# Substitutions in a minibinder against a fungal N-terminal domain-containing protein

The target is a fungal N-terminal domain-containing protein from leotiomyceta, possibly a single domain of it.

Target sequence: MDPLSITASIIAILQLTSKVIEYLGDVKDAPKERARLVTEASHINGLLLDLASHLAEGHLKELWYNTIKSLAAPNGALDQYKADLEKFQRKVVASGAGKVMHSLVWKFNKAEVDGMLSRMERLKSLILIALGMDHQ

Starting binder sequence: MNPRIKRIRKLMEKFFKKEAKKFQRIFKKLPLRNKRKVVKLFTGLLKQFEKNPELFASEEEREKLREFVKELEKELEKAKKRKQ

Structure prediction before any mutation:
């Protein structure tokens, strides 16, 4: 997968993450985990943008390419994160369809949220490793 | 035609046809820090594409990317004025 294709994937994830953050803000009586999900998703957006900028400029050294290829591999960390966001979007949108149009209901159990947060931490670590390997 | 170039041209066409307006709405809602990073990313992409003009399917596609970057820059400047 070339750097521009990875950049396109990151842009798609940014769009999806931003929609999920918007939906999270519309949920009534959300547990405290909402705030952590919003914070972590926003942080991942920033890190992904940093990574994409380095990829677009062609500044990454050859040794870090294996980490980036692993991130972007089928069923890799980026695909897993995207799948988490898509699942979130489907659950949240479905919850709003049969009720008051501006009221969304929290539909995630603790295990689902903990799993999402754990995968987000792993993704952040992988991106930070890739960014730290770029010595410029 | 190089398969890589064909794929990149398709991605650009799809983005401007289906995604760019939705992205601009999302961009307006991003925190200022992330707005700056998005503008940096797309400015960098524009520079890379201009160095390799074969990546553009046409001059119209080149101009679409230029205008898209300009619109993001305008929104960034508006956001900066609201903050300070």
């Amino acid at each position: 997968m070339d750097p521009l294709s990875i950049t396109a994937s990151i842009i798609a994830i940014l769009q999806l993450t931003s929609k999920v953050i918007e939906y999270l803000g519309d949920v009534k009586d959300a547990p405290k985990e909402r705030a952590r999900l919003v914070t972590e998703a926003s942080h991942i957006n920033g890190l992904l943008l940093d990574l994409a900028s380095h990829l677009a400029e062609g500044h990454l050294k050859e040794l870090w390419y294996n980490t980036i290829k692993s991130l972007a591999a089928p069923n890799g960390a980026l695909d897993q994160y995207k799948a988490d966001l898509e699942k979130f979007q489907r659950k949240v949108v479905a919850s709003g369809a049969g009720k008051v149009m501006h009221s969304l209901v929290w539909k995630f159990n603790k295990a689902e949220v903990d799993g999402m947060l754990s995968r987000m931490e792993r993704l952040k670590s992988l991106i930070l490793i890739a960014l730290g390997m770029d010595h410029q | 035609m190089n398969p890589r170039i064909k794929r990149i041209r398709k991605l650009m066409e799809k983005f401007f046809k289906k995604e760019a307006k939705k992205f601009q709405r999302i961009f307006k809602k991003l925190p200022l820090r992330n707005k700056r990073k998005v503008v940096k990313l797309f400015t960098g992409l524009l520079k890379q594409f201009e160095k390799n003009p074969e990546l553009f399917a046409s001059e119209e596609e080149r101009e679409k990317l230029r205008e898209f970057v300009k619109e993001l820059e305008k929104e960034l400047e508006k956001a900066k004025k609201r903050k300070q």

All structures and outcomes here are computed rather than measured, so treat them as plausible but unverified predictions.

## N34Y

Predicted binding after N34Y is far worse than that of the starting sequence. Binder Asn34, on helix 2, rests against target Leu49, whereas the mutant cannot be placed reliably on the target. The ring may be too bulky for this site. The starting design remains the parent sequence, the best so far and the basis for the next substitution.

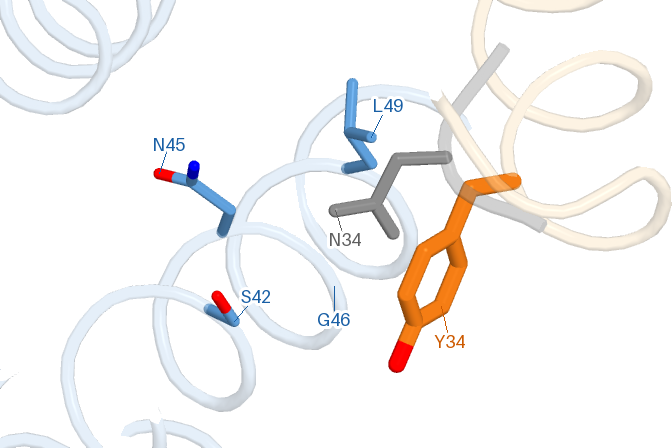
N34Y near target Ser42, Asn45, Gly46 and Leu49, with the old side chain gray, the new one orange and target residues blue. The close-ups each come from a single predicted structure, whose polar contacts are dashed; the discussion ignores those that don't recur across predictions.

## F42Y

Predicted affinity for the F42Y mutant drops sharply. Binder Phe42, on helix 2, packs against target Ile11, and adding a hydroxyl leaves no dependable model of the complex. A likely cost is burying a polar group against a hydrocarbon side chain that cannot hydrogen-bond to it. Phe42 stays.

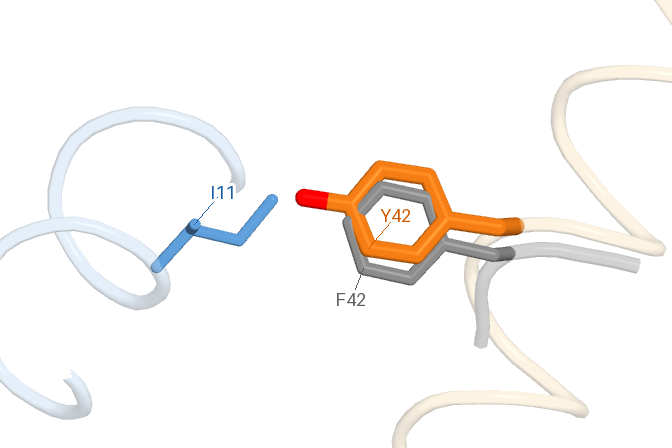
F42Y laid onto the parent's pose, beside target Ile11.

## F42L

Relative to the parent sequence, F42L is expected to bind far worse. Again no trustworthy bound arrangement emerges. Leucine is nonpolar, so hydrophobicity alone seems insufficient: the fit against target Ile11 may need the size and flat shape of phenylalanine, which is retained.

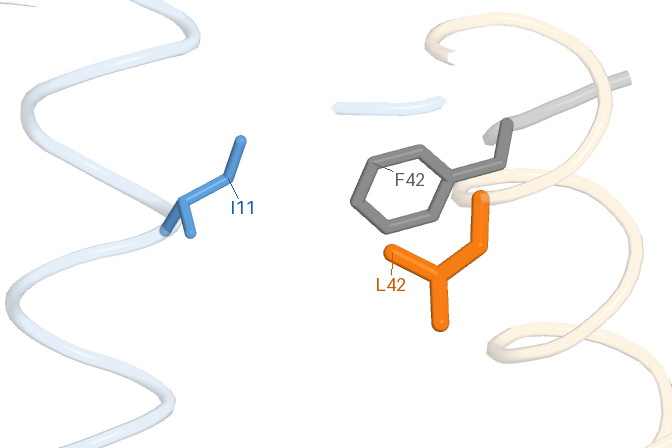
F42L beside target Ile11.

## I26L

The I26L mutant shows reduced binding in the model and is set aside. Binder Ile26, on helix 1, lies against target Gln15, Ser18 and Lys19. Leucine keeps Gln15 and Ser18 but trades Lys19 for Leu14. As these side chains are isomers, the position of the branch probably matters here.

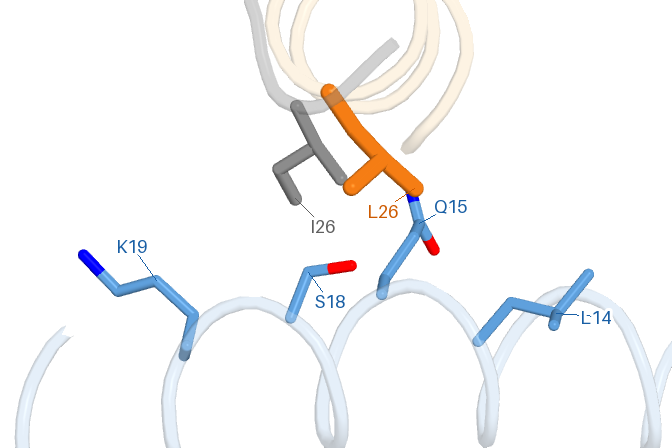
I26L with target Leu14, Gln15, Ser18 and Lys19.

## I26V

Expected binding after I26V is on par with that of the parent sequence. Valine retains only the contact with target Ser18, yet fares better than leucine did. This suggests that branching at the β-carbon, shared by valine and isoleucine, matters more than reach. The parent keeps Ile26.

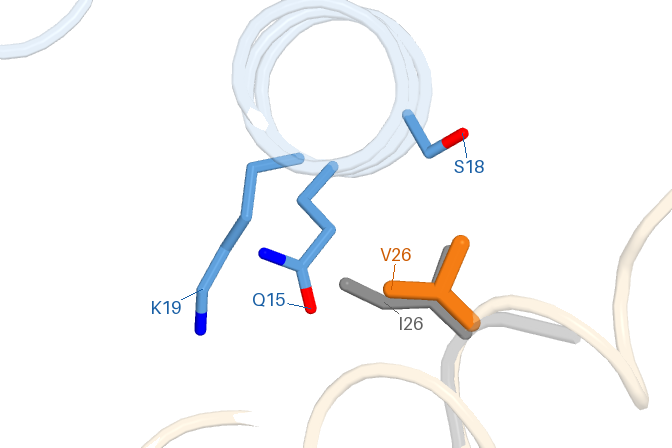
I26V with target Gln15, Ser18 and Lys19.

## K22E

Predicted affinity for the K22E mutant goes up. Binder Lys22, on helix 1, has no lasting target contact, while glutamate packs against target Lys19 and forms a salt bridge with it. A helical turn away, binder Arg25 gains a salt bridge to target Glu22. Reversing the charge seems to make the two surfaces more complementary. K22E joins the parent sequence.

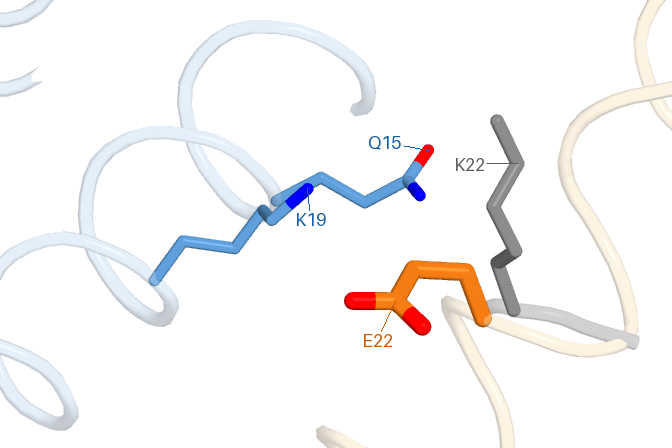
K22E with target Gln15 and Lys19.

## R25I

Compared with the new parent sequence, R25I is predicted to bind far worse. The salt bridge from binder Arg25 to target Glu22 disappears, and the short, uncharged isoleucine finds no stable partner on the target. That lost pairing is the likely cause, and Arg25 stays.

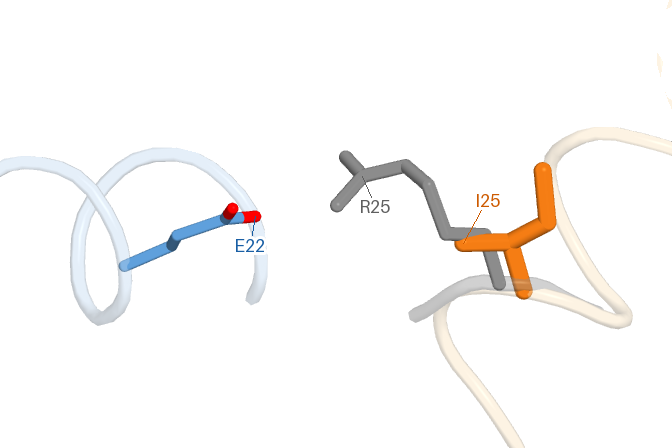
R25I opposite target Glu22.

## R25K

The R25K mutant shows greatly reduced predicted binding and is also dropped. Lysine preserves the positive charge but does not hold on to target Glu22. Arginine's longer reach and its guanidinium group, which can engage both oxygens of a carboxylate, may be what this pairing requires.

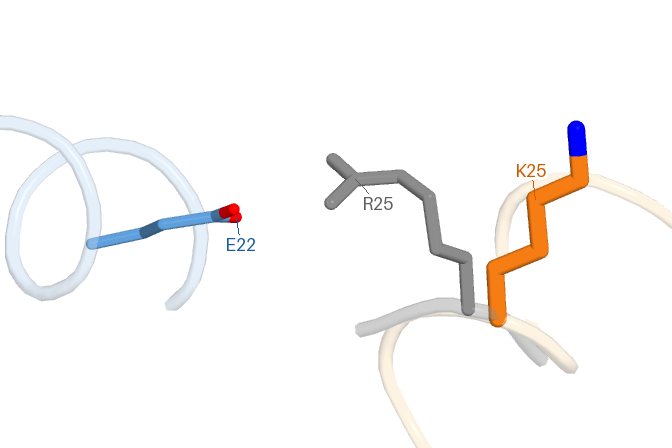
R25K opposite target Glu22.

## Q48R

Modelled binding after Q48R is better than that of the parent sequence. Binder Gln48, on helix 2, only grazes target Ala56. Arginine packs against target Leu4 and hydrogen-bonds to the backbone of target Leu55 and Ala56. These lie near the end of a helix, where free carbonyl groups generally welcome a positive donor. The gains apparently outweigh a lost contact between binder Phe23 and target Leu14. Q48R is carried forward.

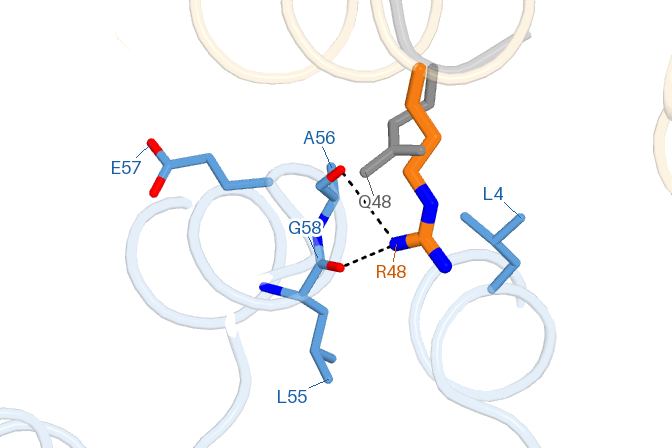
Q48R with target Leu4, Leu55, Ala56, Glu57 and Gly58.

## F42D

Predicted affinity for the F42D mutant falls steeply, and its placement on the target is uncertain. Aspartate removes the ring that covers target Ile11 and puts a charge in its place. Together with the tyrosine and leucine results, this points to a need for a nonpolar aromatic ring. The parent is unchanged.

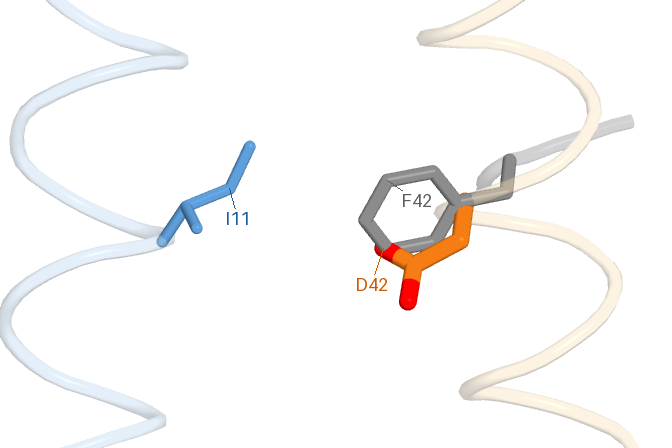
F42D beside target Ile11.

## R48S

Relative to the parent sequence, R48S is predicted to bind worse. Serine just brushes target Ala56, giving up the backbone hydrogen bonds and the packing against target Leu4. Binder Phe23 regains target Leu14, but this does not compensate. Like glutamine, serine seems to lack the necessary reach, so Arg48 stays.

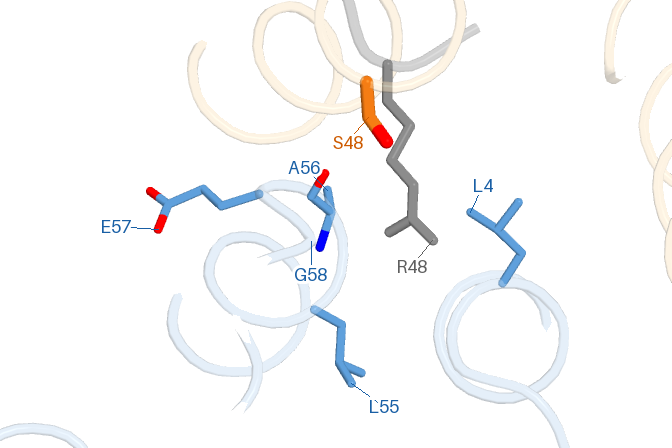
R48S with target Leu4, Leu55, Ala56, Glu57 and Gly58.

## F15I

The F15I mutant shows much weaker computed binding. Binder Phe15, on helix 1, only skims target Ile11 and Gln15, and isoleucine still skims Ile11, so the direct contacts explain little.

Elsewhere, binder Arg7 and Glu22 lose their salt bridges to target Asp2 and Lys19, respectively, and binder Ile26 leaves target Gln15, although binder Leu11 gains target Ile11. The ring may help position the whole helix, and it is kept.

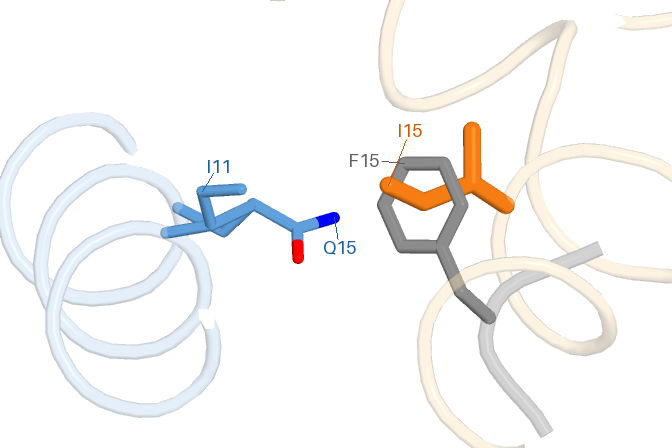
F15I with target Ile11 and Gln15.

## M12Y

Binding after M12Y is predicted to exceed that of the parent sequence. Binder Met12, on helix 1, makes no persistent target contact. Tyrosine packs against target Leu4 and Ala8 and hydrogen-bonds to their backbone. Binder Ile8, Phe15 and the loop residue Leu55 also gain packing against target Asp2, Ile11 and Leu4, respectively.

Tyrosine plausibly suits this site because it offers both a nonpolar surface for the ring and partners for the hydroxyl. M12Y enters the parent sequence.

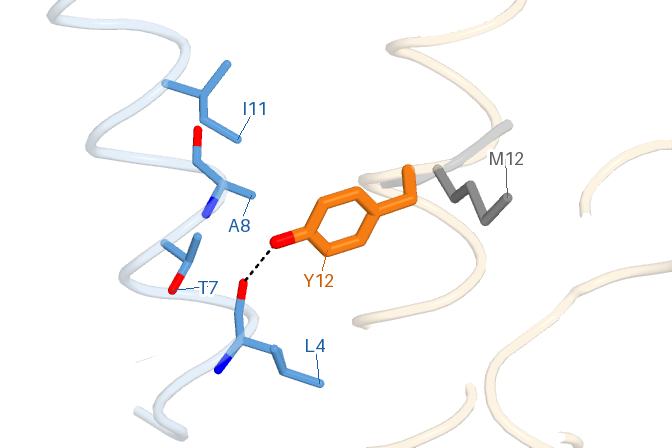
M12Y with target Leu4, Thr7, Ala8 and Ile11.

## L11M

Predicted affinity for the L11M mutant stays about the same. At this helix 1 position, leucine and methionine both lie against target Ser5 and Ala8. These small residues seem to accept either medium-sized nonpolar side chain. The parent keeps Leu11.

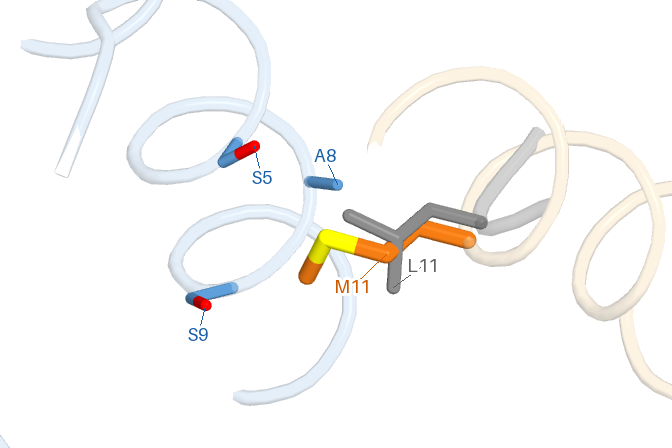
L11M with target Ser5, Ala8 and Ser9.

## R4K

R4K is expected to bind about as well as the parent sequence and is not adopted. Near the start of helix 1, lysine touches target Asp2 just as arginine does, so either positive residue appears adequate. Binder Leu55 loses target Leu4, and binder Arg25 comes near the like-charged target Lys19, with no evident net cost.

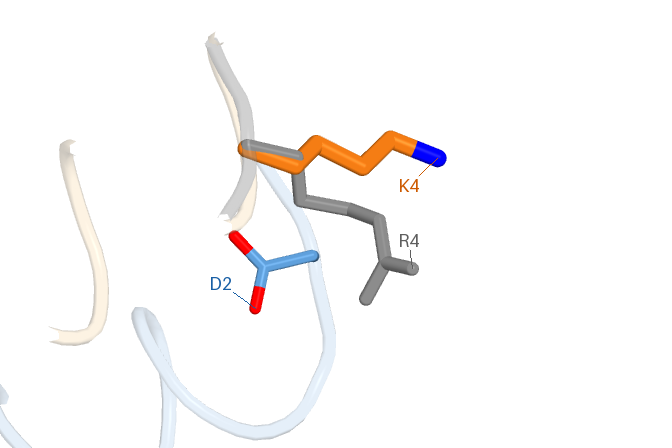
R4K beside target Asp2.

## V38A

The V38A mutant shows essentially unchanged binding in the model. Binder Val38, on helix 2, sits against target Leu49, which alanine hardly reaches. Binder Phe23 also loses its packing with target Ile11. The valine contact seems to contribute little, but with nothing gained, Val38 remains.

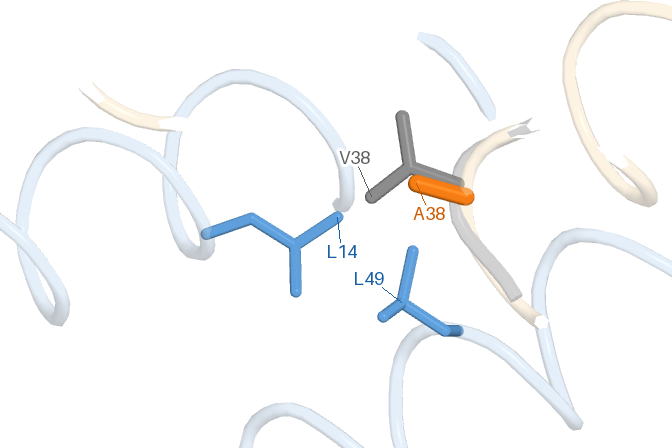
V38A with target Leu14 and Leu49.

## L45H

Computed binding after L45H is far worse than that of the parent sequence. Binder Leu45, on helix 2, packs against target Thr7 and Ala56. Histidine keeps both and adds target Leu4, while binder Asn34 gains a hydrogen bond to target Ser42.

On helix 1, however, binder Leu11 shifts from target Ala8 to Leu4, binder Arg4 leaves target Asp2, and binder Tyr12 loses its hydrogen bond to the target Leu4 backbone. A polar ring in this largely nonpolar spot may disturb the surrounding fit, despite the new contacts. Leu45 stays.

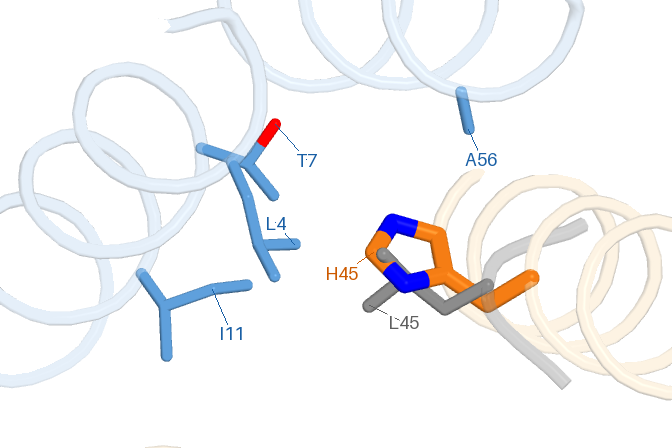
L45H with target Leu4, Thr7, Ile11 and Ala56.

## E19D

Predicted affinity for the E19D mutant holds roughly steady. Either acidic side chain at this helix 1 position makes only glancing contact with target Gln15, which may explain why length matters little. Binder Arg4 gains a salt bridge to target Asp2 without a clear benefit, and Glu19 is retained.

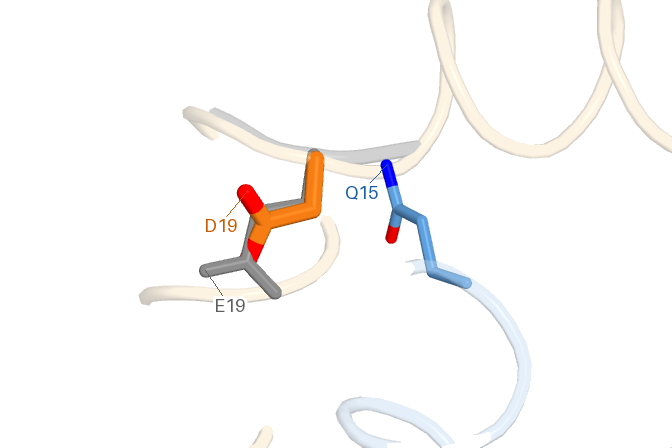
E19D beside target Gln15.

## N34L

Relative to the parent sequence, N34L is predicted to bind about the same. Leucine preserves the packing against target Leu49, though binder Lys37 stops packing against target Asp50. Position 34 apparently need not be polar, which supports bulk or shape as the trouble with tyrosine. Asn34 stays.

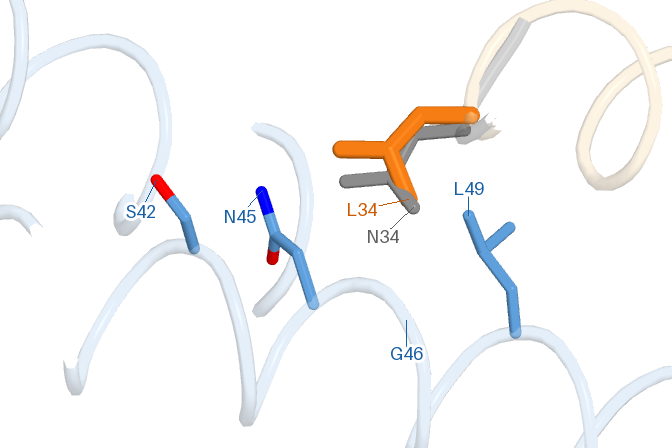
N34L with target Ser42, Asn45, Gly46 and Leu49.

## The final design

The best design combines M12Y, K22E and Q48R. It is predicted to bind far better than the starting sequence, and its interface is modelled with confidence.

Final binder sequence: MNPRIKRIRKLYEKFFKKEAKEFQRIFKKLPLRNKRKVVKLFTGLLKRFEKNPELFASEEEREKLREFVKELEKELEKAKKRKQ

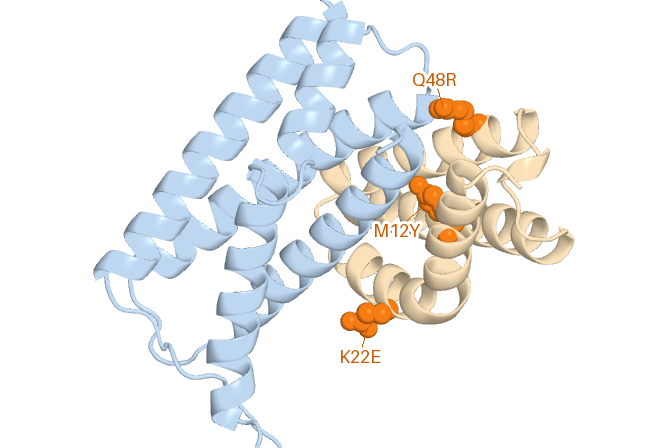
The final complex, with the target pale blue, the binder pale orange and the M12Y, K22E and Q48R side chains as orange spheres.

## What this target wants from a binder

The predictions favor a pair of helices covering the target's nonpolar surface around Leu4, Ala8, Ile11 and Ala56. Among the residues tried, the binder does best with phenylalanine at 15 and 42, leucine at 45 and a β-branched side chain at 26. Binder Ile8, Phe23, Leu41 and Phe49 also line this surface, though their importance is untested.

The predictions also reward polar groups that reach a partner. Binder Tyr12 and Arg48 combine packing with hydrogen bonds to the target backbone. Binder Glu22 pairs with target Lys19, and binder Arg25 with target Glu22.

Binder positions 4, 11, 19 and 38 tolerate the modest changes tried, and 34 accepts leucine. The models argue against tyrosine at 34, leucine at 26, histidine at 45 and serine at 48, and against giving up Phe15, Arg25 or Phe42, even for substitutions that look as conservative as R25K or F42Y.